# A minibinder against SH3 domain-binding glutamic acid-rich-like protein 3

The starting design is a helical minibinder of 92 residues, and how it sits on its target cannot be modelled with confidence. That target is SH3 domain-binding glutamic acid-rich-like protein 3 from Clupeocephala, or possibly one domain of it. Nothing here is measured; structures and outcomes alike are predictions.

Target sequence: MGIKLYYTTVTASRTVKSQQAEVMRILDSKSIKYELIDISVGGELRDEMRSKAGDPTAVPPQLFNEDQYCGNYEMFSEAVEADEVEQFLKLA

Starting design: GYSEEEGVNAAVDYAIEILRRKGVSEEKLERVRNSEEARKFMLKIYRFQRQLADNPEEQSEEVAREAAKLYAIKFFFEEGMSPEKIFEYLNQ

In silico complex, binder last:
């Protein structure tokens, strides 16, 4: 299982903190295993997240399955509303 | 709120205070304050924290404080401290 969640511990944004917490809560509630990658420990991780997402302005949270980009919070939230989280994460 | 220059200046001042409270010598603090390399790094992480902020114009001090935390993480990492120890150390 290769789901990766890029997130940041260090941020002044209540929105980013809330979004990251919501993603984690939902993944946990669905028993989806994932790895946390904290980009606050280095700019290399931020650049990696942005390169893999194909978006030089990308901000956390960002979801990947292995090296495949799944989407940002907005796309994740839409998948939740449609009950398509597993499809969004490329698990089904 | 802060101009970009004012924000970077504030972030450097906040970083110096963090480092001083953790026992970093005044000689090293003066080197940090006078370092072009440190200032270039601070500009980069200040811009990132500003991008994350919900209301960067209203949150300029918070943005600067978060940038200062990222700088402190980098400083102790370069001093040889592991990321795990750094987070624990700075949260005291």
């Amino acid at each position: 299982m290769g789901i990766k969640l890029y997130y940041t511990t260090v941020t002044a944004s209540r929105t980013v903190k809330s979004q990251q917490a919501e993603v984690m809560r939902i993944l946990d509630s669905k028993s989806i295993k994932y790895e946390l990658i904290d980009i606050s420990v280095g700019g290399e991780l931020r650049d990696e997240m942005r390169s893999k997402a194909g978006d030089p302005t990308a901000v956390p949270p960002q979801l990947f399955n292995e090296d495949q980009y799944c989407g940002n919070y907005e796309m994740f939230s839409e998948a939740v509303e449609a009950d398509e989280v597993e499809q969004f994460l490329k698990l089904a | 709120g802060y101009s970009e220059e004012e924000g970077v200046n504030a972030a450097v001042d906040y970083a110096i205070e963090i480092l001083r409270r953790k026992g970093v010598s005044e000689e090293k603090l003066e080197r940090v304050r006078n370092s072009e390399e440190a200032r270039k790094f601070m500009l980069k992480i200040y811009r990132f924290q500003r991008q994350l902020a919900d209301n960067p114009e209203e949150q300029s001090e918070e943005v600067a404080r978060e940038a200062a935390k990222l700088y402190a993480i980098k400083f102790f990492f370069e001093e040889g401290m592991s990321p795990e120890k750094i987070f624990e150390y700075l949260n005291q």

Each step makes one replacement in the incumbent, the best binder so far.

## Helix 3, the following loop and helix 4

The first step is K44->L in binder helix 3. Without a reliable pose, the lysine has no assignable partners. The replacement renders the binder less potent in predicted binding. The variant cannot be placed either, so contacts offer no explanation.

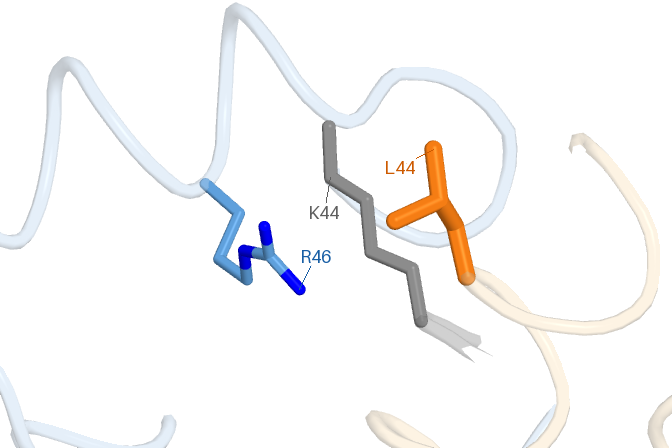
K44->L near target R46, with the old side chain gray, the new one orange and target residues blue. Dashes in these pictures mark polar contacts in a single prediction; some don't hold up in repeat predictions, and the text doesn't count them.

D54->E lengthens an acidic side chain in the binder's loop, whose partners are equally uncertain. On evaluation, it hurts modelled binding. The pose remains unresolved, though with the charge unchanged, length may be what matters.

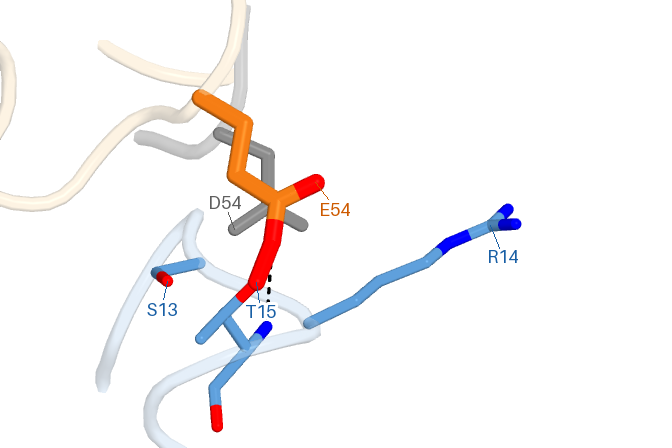
D54->E beside target S13, R14 and T15.

E66->D shortens an acidic side chain in binder helix 4, again with no contacts to go on. Predicted affinity moves upward, and this variant becomes the incumbent. The binder now takes a definite pose, with the aspartate against target V10 and T11 and hydrogen-bonded to the backbone of A12. A shorter side chain probably lets this target loop approach more closely.

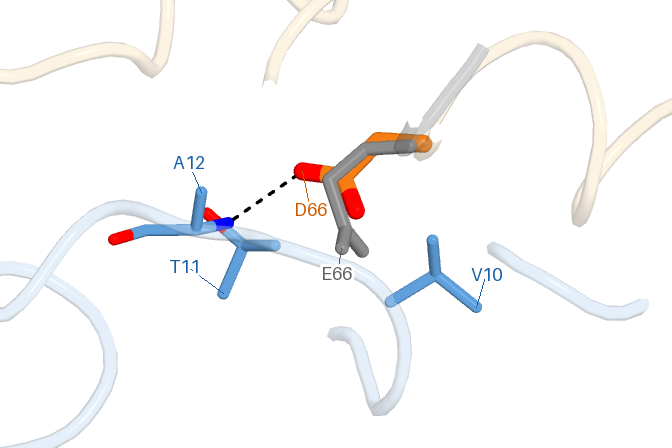
E66->D with target V10, T11 and A12.

## The face of helix 3

F48->L removes a binder ring that rests on target I39, R46 and R50. It leaves the binder far less potent in predicted binding. The pose becomes uncertain again, suggesting that leucine cannot replace a flat aromatic surface against isoleucine and two arginines.

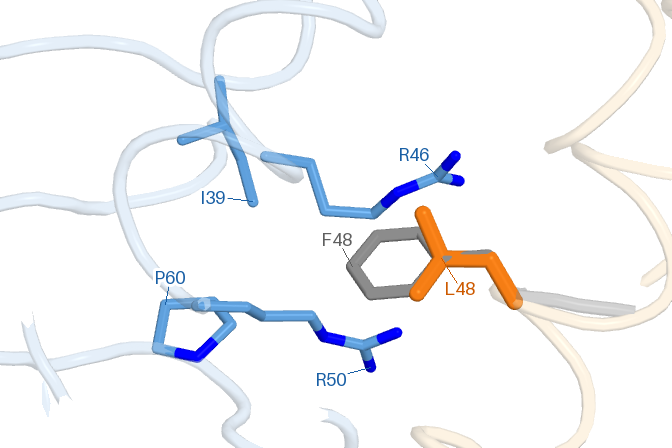
F48->L, laid onto the earlier design's pose, with target I39, R46, R50 and P60.

F48->M offers those same three target residues a longer, flexible hydrophobe. Evaluated against the incumbent, it badly hurts computed binding. No dependable pose emerges, so hydrophobicity alone seems insufficient here.

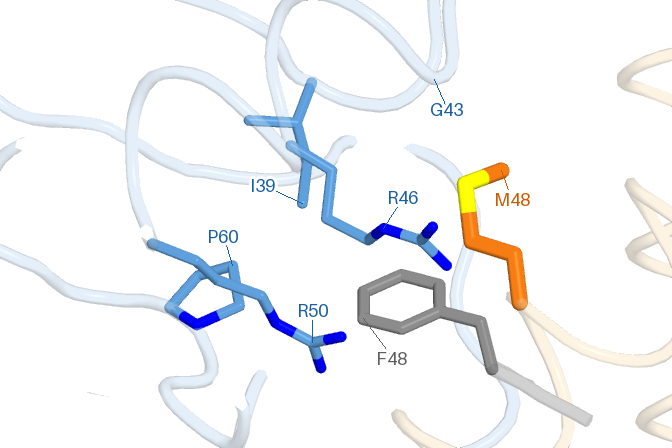
F48->M with target I39, G43, R46, R50 and P60.

Q49->N shortens a binder amide that hydrogen-bonds to the backbone of target V10. Under this replacement, expected affinity falls. Asparagine only grazes V10, presumably lacking the reach for that bond, and a new contact between binder D66 and target A12 does not compensate.

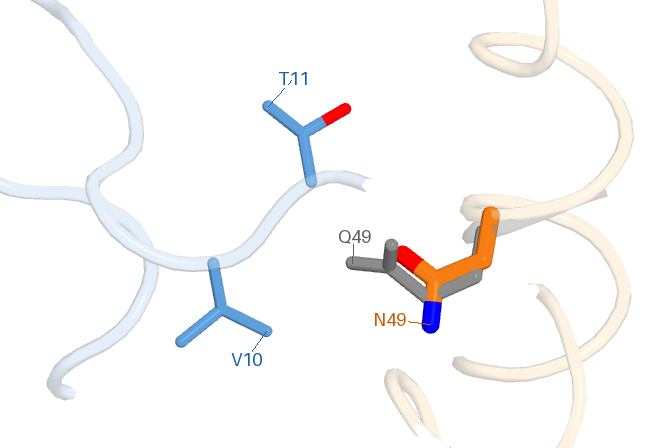
Q49->N beside target V10 and T11.

I45->E puts a charge where the binder's isoleucine has no lasting target contact. The binder is predicted to become far more potent at binding, and the replacement joins D66 in the incumbent. The glutamate forms a salt bridge with target R46. That pairing may help, as may simply removing a hydrophobe from a polar neighborhood.

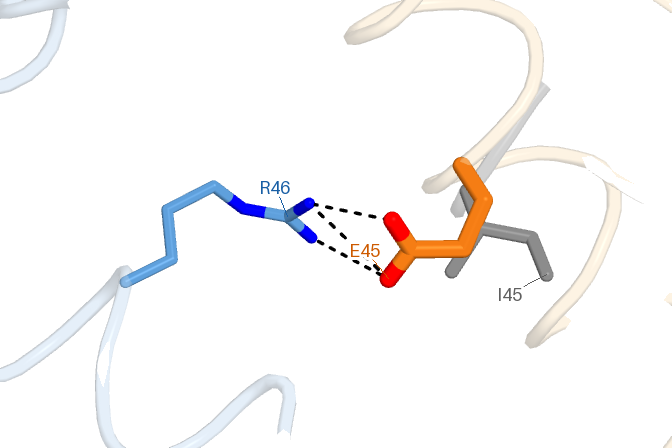
I45->E beside target R46.

## Helices 3 and 4 across the target surface

F77->R replaces a ring in binder helix 4 that has no consistent partner on the target. On evaluation, it helps predicted binding and is carried forward. The arginine lies against target V41, hydrogen-bonds to its backbone and forms a salt bridge with target E44. Its length and positive charge apparently engage polar groups that phenylalanine cannot use.

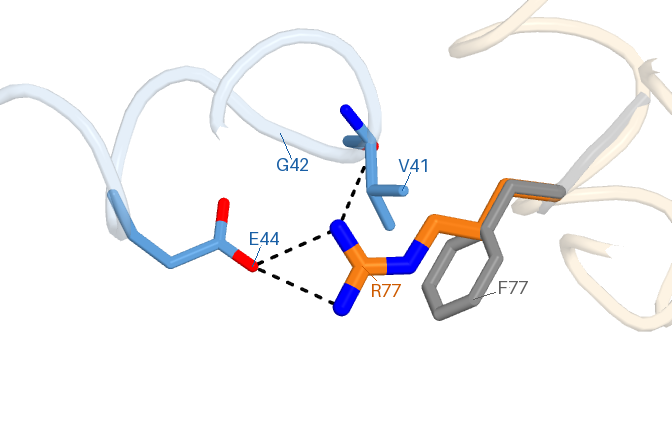
F77->R with target V41, G42 and E44.

L52->Y enlarges a binder residue that leans on target V59 and makes a backbone hydrogen bond to target S13. Modelled affinity drops sharply. Tyrosine keeps both contacts and reaches target P60, but binder Q49 loses its bond to target V10, and binder Q51 lets go of target T57 and V59. The larger ring likely displaces the helix, and new bonds from binder D54 and Q59 to the target backbone do not repay the cost.

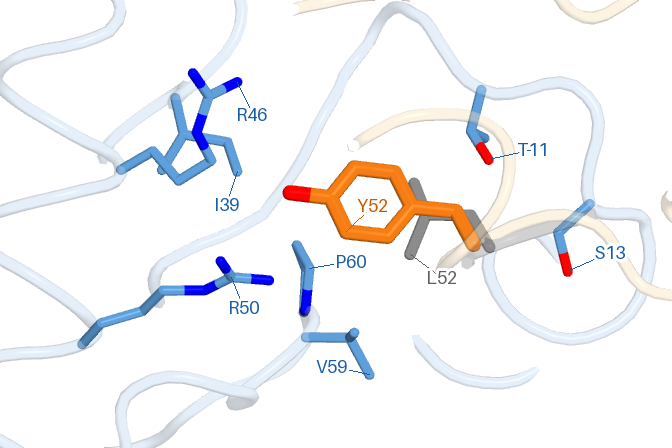
L52->Y among target residues including S13, V59 and P60.

E45->Q neutralizes the binder's salt-bridge partner for target R46 while keeping its shape. This renders the binder less potent in computed binding. Glutamine only brushes R46, while binder K44 settles against that arginine and binder D54 gains a bond to the backbone of target T15. Losing the charge plausibly matters for a side chain this long.

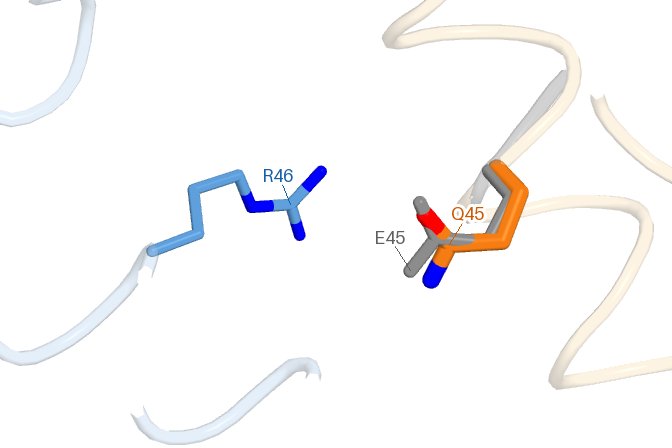
E45->Q beside target R46.

I73->W adds bulk in binder helix 4, where isoleucine only skims target V10, S40 and V41. When evaluated, it severely hurts predicted binding. Tryptophan presses on V41, but in binder helix 5, P83 loses target V41 and F87 loses target T9 and V41. The indole seems to wedge that helix away.

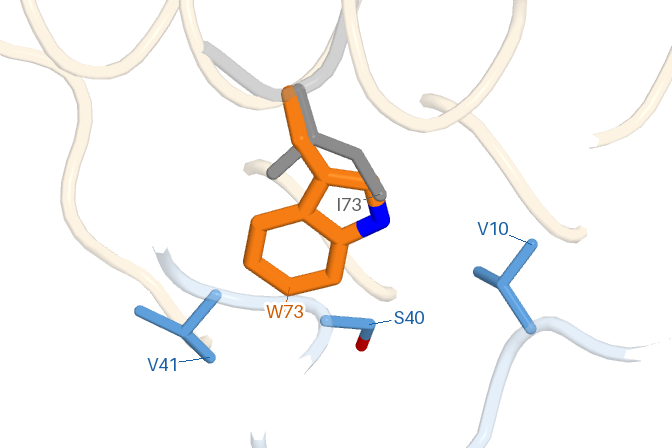
I73->W with target V10, S40 and V41.

E45->S trades the binder glutamate paired with target R46 for a small hydroxyl side chain. Predicted affinity hardly moves, and the incumbent keeps E45. Serine scarcely reaches R46, but binder K44 no longer holds its positive charge near that arginine. Relief of this repulsion may offset the lost salt bridge, which therefore looks dispensable.

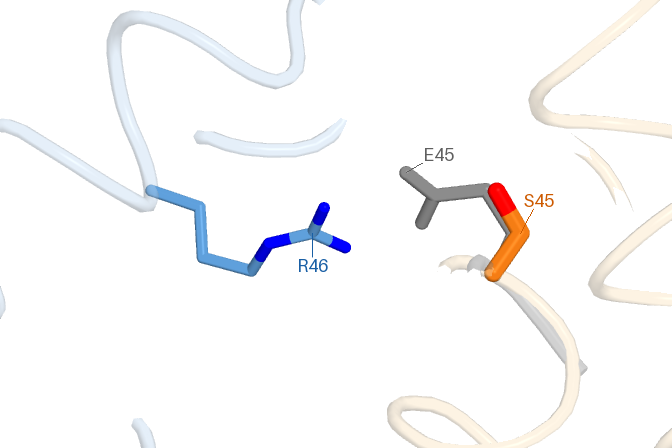
E45->S beside target R46.

## Around target R46, R50 and V59

Q51->H alters a binder residue that hydrogen-bonds to target R50 and the backbone of T57 while resting on V59. The binder becomes far less potent in modelled binding. It can no longer be placed reliably, perhaps because a rigid imidazole cannot reproduce the reach and bonding geometry of the amide.

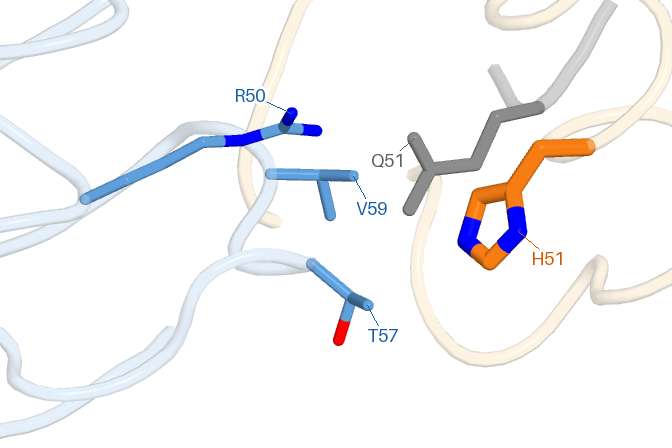
Q51->H, laid onto the earlier design's pose, with target R50, T57 and V59.

F48->T puts a small polar residue in place of the ring covering target I39, R46 and R50. Evaluation predicts great harm to binding. Threonine finds no stable partner, and binder E45, Q49 and Q51 lose their links to target R46, V10 and R50, respectively. New contacts appear at target A12 and R14, suggesting that the binder shifts toward that loop.

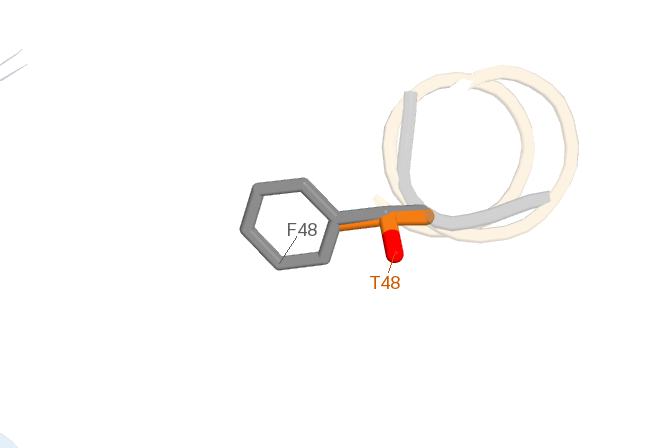
F48->T, with the old binder laid onto the new pose and no target residue close enough to draw.

F48->L returns, now with binder E45 and R77 present, again taking the ring off target I39, R46 and R50. Expected affinity moves steeply downward. This time there is a pose, in which leucine merely grazes R46 and binder Q49 and Q51 lose their hydrogen bonds. Gains at target A12 and R14 apparently cannot make up for the ring.

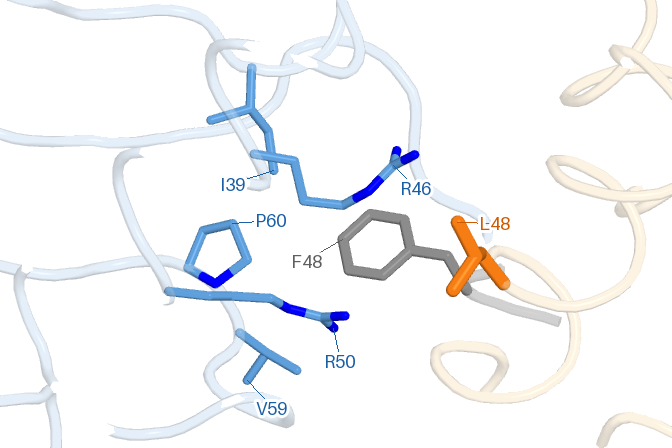
F48->L with target I39, R46, R50, V59 and P60.

F48->V sets a compact, branched hydrophobe against the same target patch. It renders the binder far less potent in predicted binding. Valine contacts only target R46, and binder Q49 and Q51 again lose their bonds, although binder Q59 gains one to target A12. The ring probably helps position its neighbors as well as covering the patch.

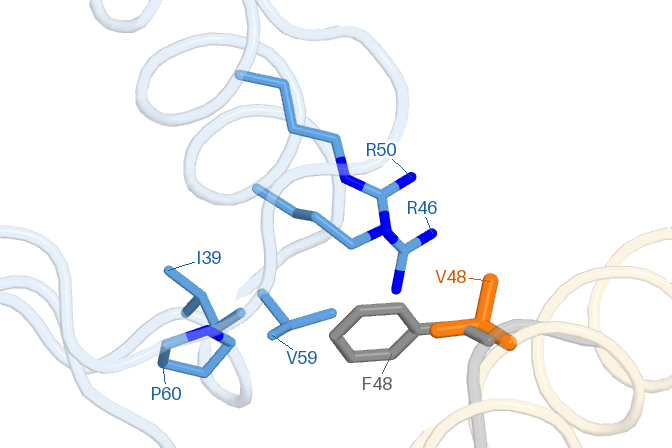
F48->V with target I39, R46, R50, V59 and P60.

## Target V10 to T15 and the arginine patch

D54->W replaces the binder loop aspartate that nestles against target S13 and hydrogen-bonds to S13, T15 and the backbone of R14. On evaluation, it hurts computed binding. Tryptophan makes only glancing contact with T15, while binder L52 picks up target V16. A small carboxylate likely suits the hydroxyls and backbone amides at the start of this target helix better than an indole does.

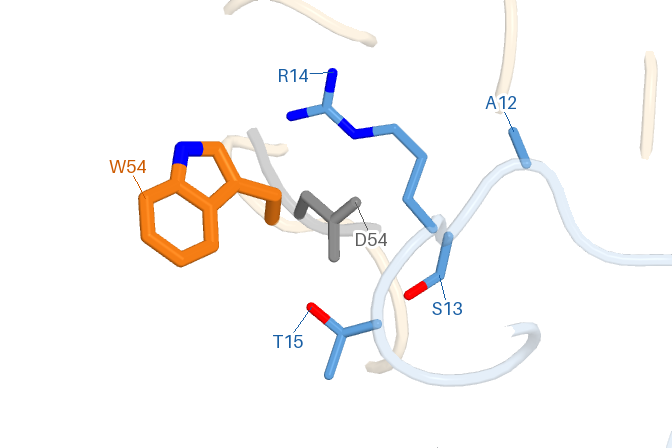
D54->W with target A12, S13, R14 and T15.

F48->E brings an acid to the ring's site on target I39, R46 and R50. Predicted affinity moves downward, though less than with the other replacements here. Glutamate lies along R46 and forms salt bridges with both arginines, which may soften the loss. The I39 contact is gone, however, as are the hydrogen bonds of binder Q49 and Q51, while binder Q59 again bonds to target A12.

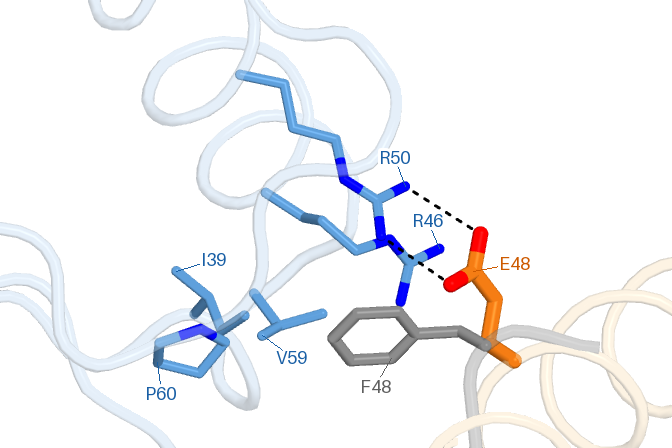
F48->E with target I39, R46, R50, V59 and P60.

D66->T removes the charge from a binder residue that touches target V10 and bonds to the backbone of A12. The binder is predicted to be about as potent as before, so D66 stays. Threonine sits against target V10 and T11, binder Q49 moves its bonding from V10 to T11 and A12, and binder D54 loses target S13. These changes seem to cancel, suggesting that shortness matters more than charge at this position.

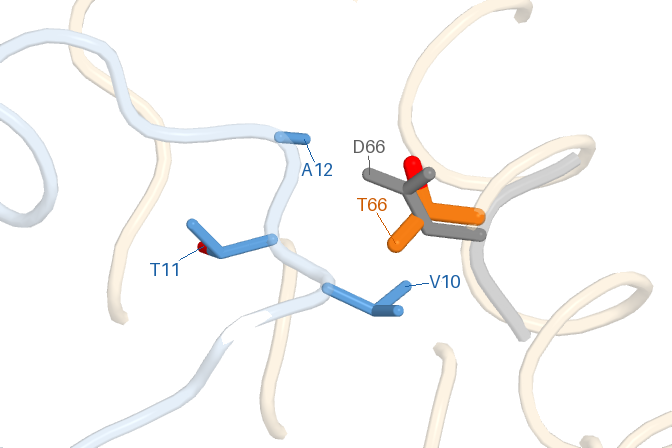
D66->T with target V10, T11 and A12.

## The interface as a whole

The best design of the series carries I45->E/E66->D/F77->R. It is predicted to bind far better than the start, through a confidently modelled interface.

Final design: GYSEEEGVNAAVDYAIEILRRKGVSEEKLERVRNSEEARKFMLKEYRFQRQLADNPEEQSEEVARDAAKLYAIKFFREEGMSPEKIFEYLNQ

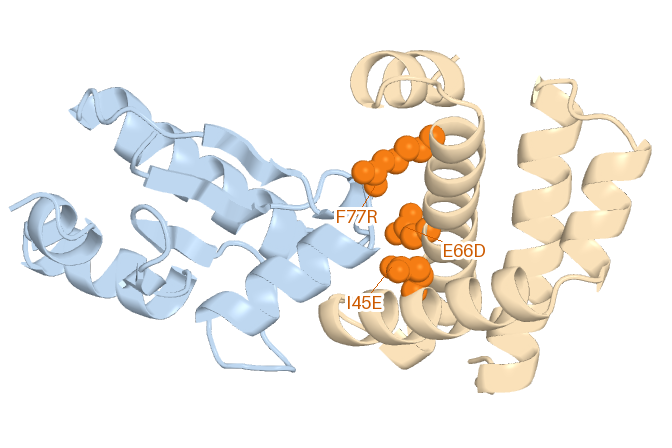
The final complex, with the target pale blue, the binder pale orange and side chains that differ from the start as orange spheres.

The predictions favor a binder built around F48, whose ring covers target I39, R46 and R50; every alternative tried there fares worse. Around it, they favor glutamines at binder positions 49 and 51 to reach the target backbone, leucine at 52 against target V59, and aspartate at 54 to accept hydrogen bonds from target S13 to T15.

Binder position 66 does best with a short side chain, aspartate or threonine, beside target V10. Binder position 45 suits glutamate, paired with target R46, although serine does about as well. At binder position 77, arginine is favored, reaching target V41 and E44. Binder E62, K69, L70, P83 and F87 complete the packing around target T9, V10, A12, S40 and V41, but no step tests them directly.

The predictions disfavor large aromatics at binder positions 52 and 73, where a local contact comes at the expense of others. They also weigh against shortening the amide at 49, histidine at 51, a larger residue at 54, isoleucine or glutamine at 45 and, in the starting design at least, leucine at 44.